Side-chain preferences of an antibody Fv against an Aeromonas caviae tetratricopeptide repeat protein

A tryptophan presented on a helix is the most distinctive residue of this site on a tetratricopeptide repeat protein from Aeromonas caviae. Other aromatic and aliphatic side chains accompany it, together with lysines and a polar helix end. The binder is an antibody Fv, with residues numbered sequentially along each chain. None of these designs has been made or assayed, so all structures and binding effects are computed.

Target sequence: GQDEHKAVTWYRAAAEQGFAAAQFHLGVMYTKGQGVAKDYSQAVAWSRLAAEQGHVQAQYFLGWMYTNGL

Starting design: VH: EVQLVQSGAEVKKPGASVKVSCKASGYTFTHHYMHWVRQAPGQGLEWIGGILPRDGRTIYRRKFQGRVTMTADTSTSTVYMELSSLRSEDTAVYYCAREHKFDLDYWGQGTLVTVSS VL: DVQVTQSPSSLSASVGDRVTITCRSSQSLDDDGIIVFISWYLHKPGKAPQLLIYEASDRASGVPDRFSGSGSGTDFTLTISSLQPEDFATYYCMQMNMSSITFGQGTKVEIK

Structure prediction before any mutation:
Amino acid sequence: GQDEHKAVTWYRAAAEQGFAAAQFHLGVMYTKGQGVAKDYSQAVAWSRLAAEQGHVQAQYFLGWMYTNGL
Amino acid sequence: EVQLVQSGAEVKKPGASVKVSCKASGYTFTHHYMHWVRQAPGQGLEWIGGILPRDGRTIYRRKFQGRVTMTADTSTSTVYMELSSLRSEDTAVYYCAREHKFDLDYWGQGTLVTVSS
Amino acid sequence: DVQVTQSPSSLSASVGDRVTITCRSSQSLDDDGIIVFISWYLHKPGKAPQLLIYEASDRASGVPDRFSGSGSGTDFTLTISSLQPEDFATYYCMQMNMSSITFGQGTKVEIK
Repeated sequence: GQDEHKAVTWYRAAAEQGFAAAQFHLGVMYTKGQGVAKDYSQAVAWSRLAAEQGHVQAQYFLGWMYTNGL
Repeated sequence: EVQLVQSGAEVKKPGASVKVSCKASGYTFTHHYMHWVRQAPGQGLEWIGGILPRDGRTIYRRKFQGRVTMTADTSTSTVYMELSSLRSEDTAVYYCAREHKFDLDYWGQGTLVTVSS
Repeated sequence: DVQVTQSPSSLSASVGDRVTITCRSSQSLDDDGIIVFISWYLHKPGKAPQLLIYEASDRASGVPDRFSGSGSGTDFTLTISSLQPEDFATYYCMQMNMSSITFGQGTKVEIK
């Protein structure tokens, strides 16, 4: 909804500044289409950035996306 | 085309074990979890567990921990589920199902396992 | 453990009716860092379950437009806009995370 759209704007701003938790959350939002259209390429890209900074949940999620053919 | 073909029906006595097979074709077998789901008469669908054939890692529903063993043979593209210490409550149709895009997109035809004295 | 409550347990409807089935999870996205996905299945006696909707709202290949899914957080809905004779079946929602799969108890859709 509209609240999800506002949330995406805030998470994107933080993710673009390099905050791993925001990058992970934005990746999840792209996977589920929360506030943005579903986009697995964006989901993988943002999750990878977080995973490369050592974000453990992003590392697990990236692996899970791979085992689902993404 | 993706196909999952299961072994035939089994009749077992309480206390025995059963091993059901699921042969996969039409996709890269090692790259997807394979899950087992059963339906007892008059009941809903019940997840048992899953296996990733690439390395054999498994996840089992807690209820079945200690009674279920899943294995995969990459040379034949076949997963197996063995359920031990069978009870009458284990009478059910057992399905294998492939995980893809966070869902179960292809299912085997089902294997009826009957546990009776 | 994720708990999934599906409602109603059964319903009677006529061909052409709009049918709505709901699925409610005990846990939402990112609670304790758990990522959860929702899908919907159709199951007829003697047949394997059939995927209808994945990731809450996406139709599987070959699934007619009358089936739609919606929802977010803990509440999800399957809608059949105009029920057809082949749609009388039991419907299940399913929640998947990295460590478990949980099915709702099912909704039996019967002819009125």

In the starting model, VH Glu99 hydrogen bonds to target Trp64 and Asn68. The backbones of VH Lys101 and Phe102 also bond to that asparagine, while the phenylalanine ring lies among target Thr31, Phe61, Trp64, Met65 and Leu70. VL Ile35, Phe37, Met96 and Met98 gather around the tryptophan, and VL Glu55 and Asp58 form salt bridges with target Lys38.

The first design, VL Leu29Trp/Met98Lys, is predicted to destabilize the complex greatly. VL Leu29 in CDR-L1 has no stable target contact, whereas Met98 in CDR-L3 rests against target Tyr60 and Trp64. The variant cannot be placed reliably on the target. A charge beside those rings may be costly, as may extra bulk in CDR-L1, but the effects cannot be separated.

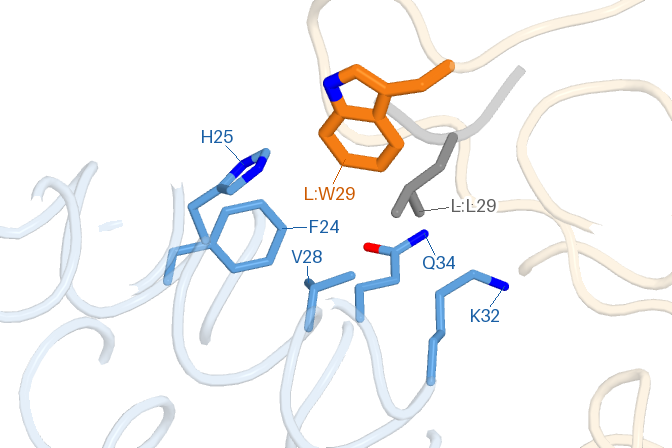
VL Leu29Trp, laid onto the earlier pose near target Phe24, Val28 and Lys32, with the old side chain gray, the new one orange and target residues blue. Throughout, dashed lines are the polar contacts of just the one model drawn; only those that persist from model to model count as bonds in the text.

With VH Glu99Gln, predicted binding is far weaker than for the starting design. This CDR-H3 glutamate hydrogen bonds to target Trp64 and Asn68, and with glutamine the model finds no convincing arrangement. Because the amide keeps nearly the same shape, the loss suggests that the charge or the paired acceptor oxygens of the carboxylate matter.

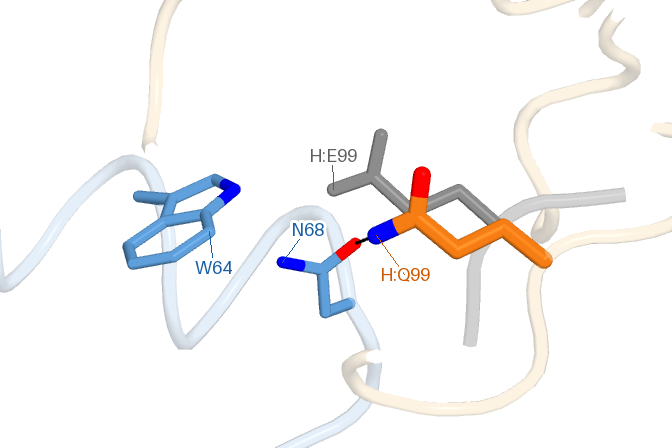
VH Glu99Gln beside target Trp64 and Asn68.

VH Tyr33Val comes out behind the starting design in the prediction. The CDR-H1 tyrosine only grazes target Thr67, yet the valine variant has an uncertain binding mode. So light a contact hardly explains the result, although the ring may help support neighboring loops.

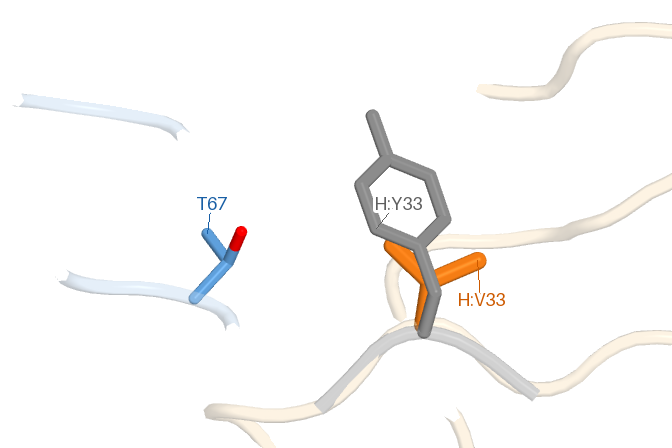
VH Tyr33Val, superimposed on the earlier pose, with target Thr67.

The design carrying VH Glu99Asn/Leu104Phe is less likely to bind, by the model, and the starting sequence remains the best design so far. No dependable pose emerges. Asparagine is neutral and shorter than glutamate, so it plausibly fails to maintain the bonds to target Trp64 and Asn68. VH Leu104 has no persistent target contact, and the contribution of its replacement is unknown.

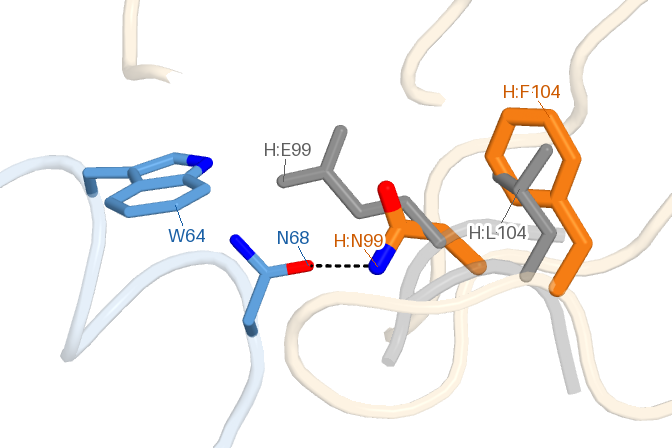
VH Glu99Asn/Leu104Phe with target Trp64 and Asn68.

VH Lys101His/Asp103Lys is predicted to stabilize the complex, and both CDR-H3 replacements are carried forward. The histidine preserves the backbone bonds to target Asn68 and the contact with Leu70, while also reaching target Tyr40. VH Lys103 gives up the aspartate's faint contact with Asn68, and VH His32 now settles against that asparagine. Packing between the new histidine and the tyrosine could explain the gain, though neither replacement is examined alone.

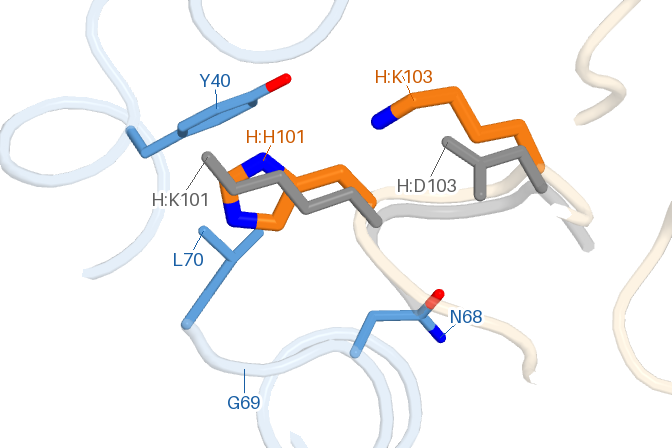
VH Lys101His/Asp103Lys near target Tyr40, Asn68 and Leu70.

Predicted binding is weaker when VL Phe37Ala is added to this new best design. The CDR-L1 ring lies against target Thr31, Lys32 and Trp64, whereas alanine makes no lasting contact. The Fv shifts, gaining contacts at target Lys38 and Tyr40, but VH Phe102 leaves target Thr31 and Phe61, and VH His32 leaves Asn68. The large side chain therefore appears to help set the binder's orientation.

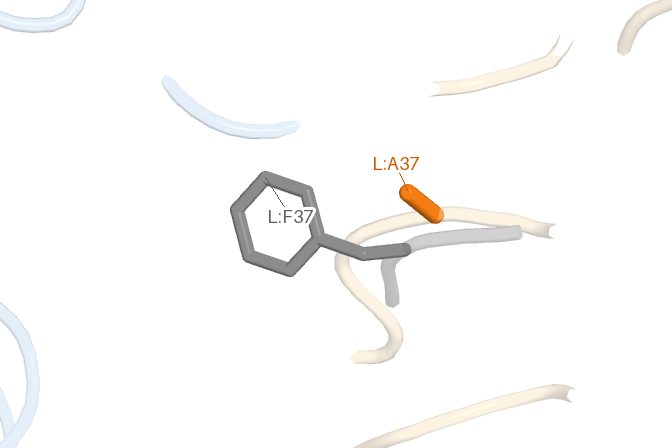
VL Phe37Ala, with the earlier binder laid onto the new pose and no target residue near enough to draw.

VH His31Ser/Glu99Gln falls far behind the best design so far in the prediction. VH His31 only brushes target Tyr66, Thr67 and Asn68, and the variant has no trustworthy pose. Since the glutamine is already very damaging alone, removal of the carboxylate is the likelier cause.

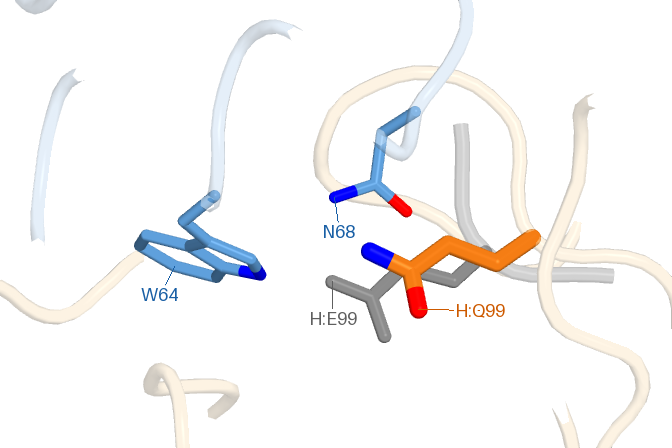
The VH Glu99Gln replacement with target Trp64 and Asn68.

By the model, VL Asn97Met makes the Fv much less likely to bind. The asparagine has only marginal contact with target Trp64, and the methionine variant cannot be positioned with confidence. The contacts do not account for so large an effect; a role for asparagine in shaping CDR-L3 is one possibility.

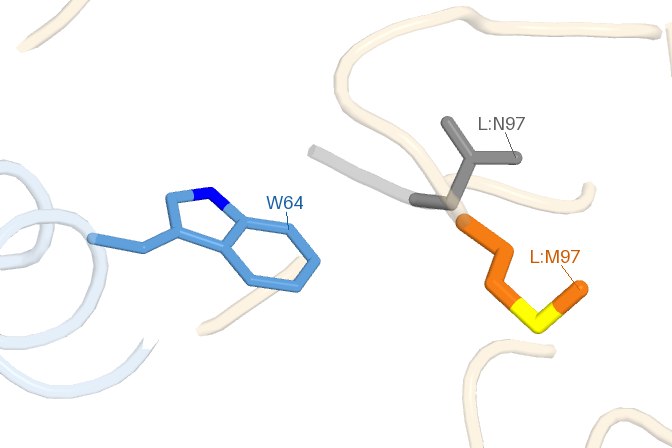
VL Asn97Met, overlaid on the earlier pose, beside target Trp64.

VH His32Leu gives stronger predicted binding and is retained. Both side chains at this CDR-H1 position rest on target Asn68, so the pattern of contacts offers no explanation. Leucine may fit more snugly, or cost less to remove from water than a polar imidazole.

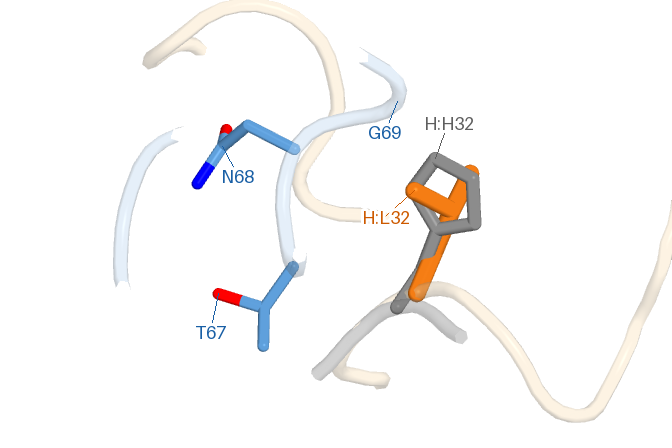
VH His32Leu near target Thr67, Asn68 and Gly69.

VL Ile35Pro comes out ahead in the prediction and joins the best design so far. Isoleucine touches target Phe24, Val28, Phe61 and Trp64, whereas proline covers Val28, Lys32 and Phe61. Elsewhere in CDR-L1, VL Ser28 gains a backbone hydrogen bond to target Lys32, VL Asp32 meets target Gln57, and VL Phe37 loses contact with the lysine. VH Phe102 exchanges target Thr31 and Phe61 for Tyr40. Proline restricts the backbone and may hold the loop in a shape suited to this surface.

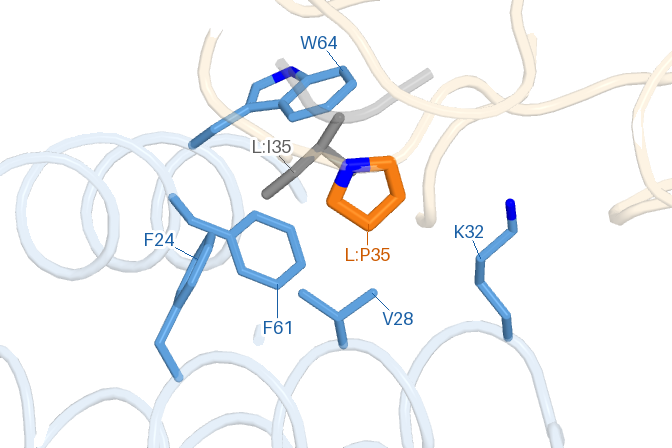
VL Ile35Pro among target Phe24, Val28, Lys32, Phe61 and Trp64.

VL Tyr54Phe leaves predicted binding essentially unchanged and is not kept. Neither ring at this framework position engages the target steadily, which is consistent with a dispensable hydroxyl group.

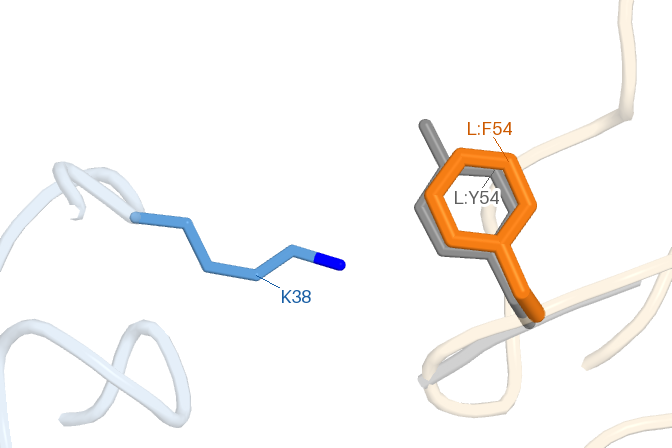
VL Tyr54Phe with target Lys38.

VH Glu99His is predicted to destabilize the complex severely. Histidine still touches and hydrogen bonds to target Asn68, but the bond to Trp64 disappears. VH His101 also loses a backbone bond to Asn68, VH Phe102 parts from target Met65, and VL Asp32 from target Gln57. New contacts with target Gly69 and Thr31 evidently do not compensate. Together with the amide variants, this suggests that glutamate has the reach and chemistry to bridge the tryptophan and asparagine.

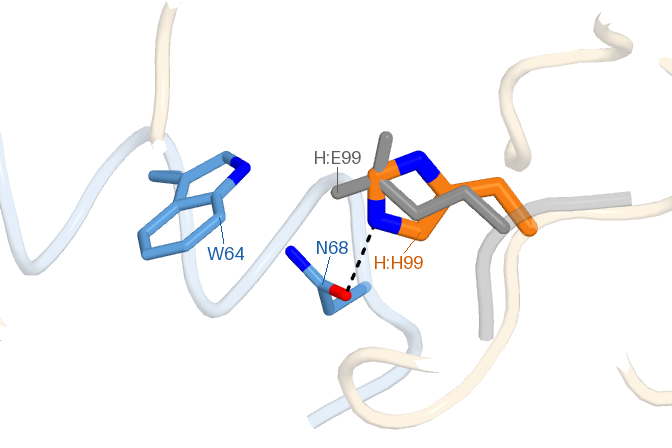
VH Glu99His next to target Trp64 and Asn68.

Predicted binding is stronger with VL Glu55Asp/Met98Ile, and both replacements are kept. In CDR-L2, the glutamate pairs with target Lys38 and hydrogen bonds to Tyr40; the shorter aspartate leaves the tyrosine and forms salt bridges with both Lys32 and Lys38. Isoleucine preserves the methionine's packing against target Tyr60 and Trp64. Meanwhile VH Phe102 loses target Tyr40, and VL Ser28 loses its bond to Lys32. Better charge pairing, a less flexible hydrophobic side chain, or both may be responsible.

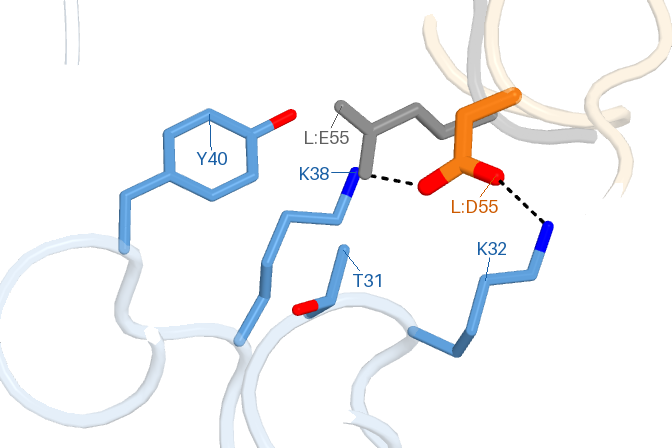
VL Glu55Asp with target Thr31, Lys32, Lys38 and Tyr40.

VL Ile34Leu/Pro35Asn comes out behind the best design so far in the prediction. VL Ile34 lies on target Phe61 and Trp64, but leucine instead meets Phe24, His25 and Val28. Asparagine keeps the proline's contact with target Phe61 and trades Val28 and Lys32 for Phe24. VH Phe102 and VL Phe37 gain some packing, while VL Asp32 loses target Gln57. The cost may arise from reduced cover of the tryptophan or from a more flexible, polar residue on a hydrophobic patch.

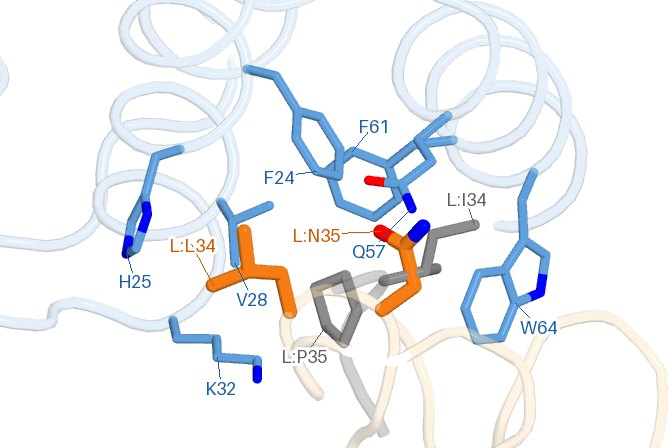
VL Ile34Leu/Pro35Asn near target Phe24, His25, Val28, Phe61 and Trp64.

With VH Glu99His/Phe102Met, the Fv is far less likely to bind, by the model. The original pair supplies hydrogen bonds to target Trp64 and Asn68 and packing that extends over Met65 and Leu70; the variant yields no reliable pose. Histidine alone is already strongly unfavorable, so the separate effect of methionine remains unresolved.

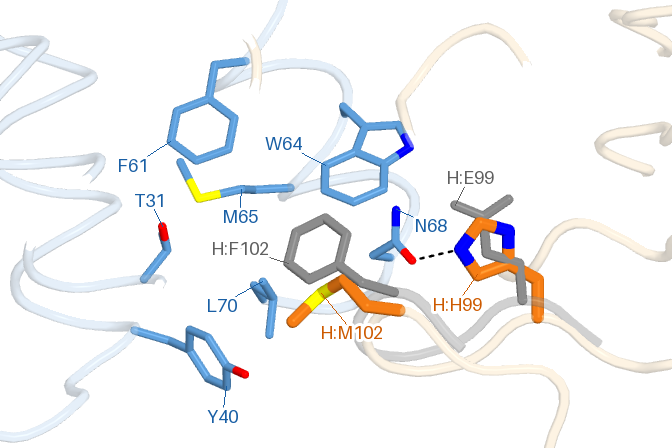
VH Glu99His/Phe102Met with target Trp64, Met65, Asn68 and Leu70.

The best design overall combines VH His32Leu/Lys101His/Asp103Lys with VL Ile35Pro/Glu55Asp/Met98Ile. Its predicted binding is far stronger than that of the starting design, and its interface is modelled with confidence.

Final design: VH: EVQLVQSGAEVKKPGASVKVSCKASGYTFTHLYMHWVRQAPGQGLEWIGGILPRDGRTIYRRKFQGRVTMTADTSTSTVYMELSSLRSEDTAVYYCAREHHFKLDYWGQGTLVTVSS VL: DVQVTQSPSSLSASVGDRVTITCRSSQSLDDDGIPVFISWYLHKPGKAPQLLIYDASDRASGVPDRFSGSGSGTDFTLTISSLQPEDFATYYCMQMNISSITFGQGTKVEIK

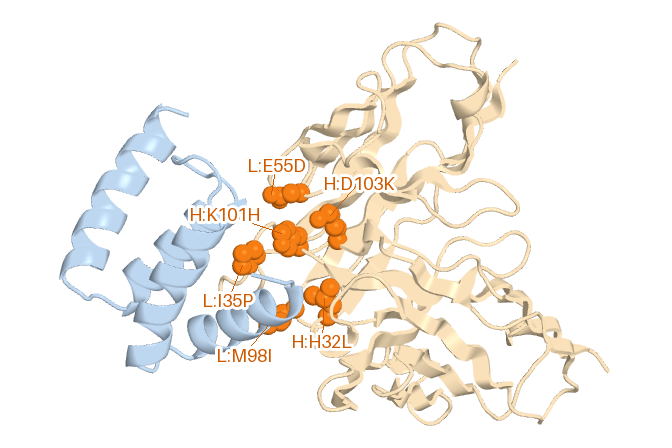
The whole final complex, with the target pale blue, the binder pale orange and side chains that differ from the start as orange spheres.

The predictions favor a binder that engages target Trp64 and Asn68 together. Glutamate at VH 99 bridges them, the backbone at VH 101 and 102 bonds to the asparagine, and VH Phe102 and Leu32 add packing. Histidine at VH 101, favored together with lysine at 103, reaches target Tyr40. Across the hydrophobic face around target Trp64, the preferred arrangement has isoleucine at VL 34, proline at 35, an aromatic ring at 37 and nonpolar side chains at 96 and 98. Acidic residues at VL 55 and 58 complement target Lys32 and Lys38.

The predictions argue against glutamine, histidine and probably asparagine at VH 99, against shrinking VL Phe37 or VH Tyr33, and against methionine in place of VL Asn97, even though the last two positions initially make little contact. Lysine at VL 98 and asparagine at VL 35 also appear unfavorable, although that evidence comes only from paired replacements.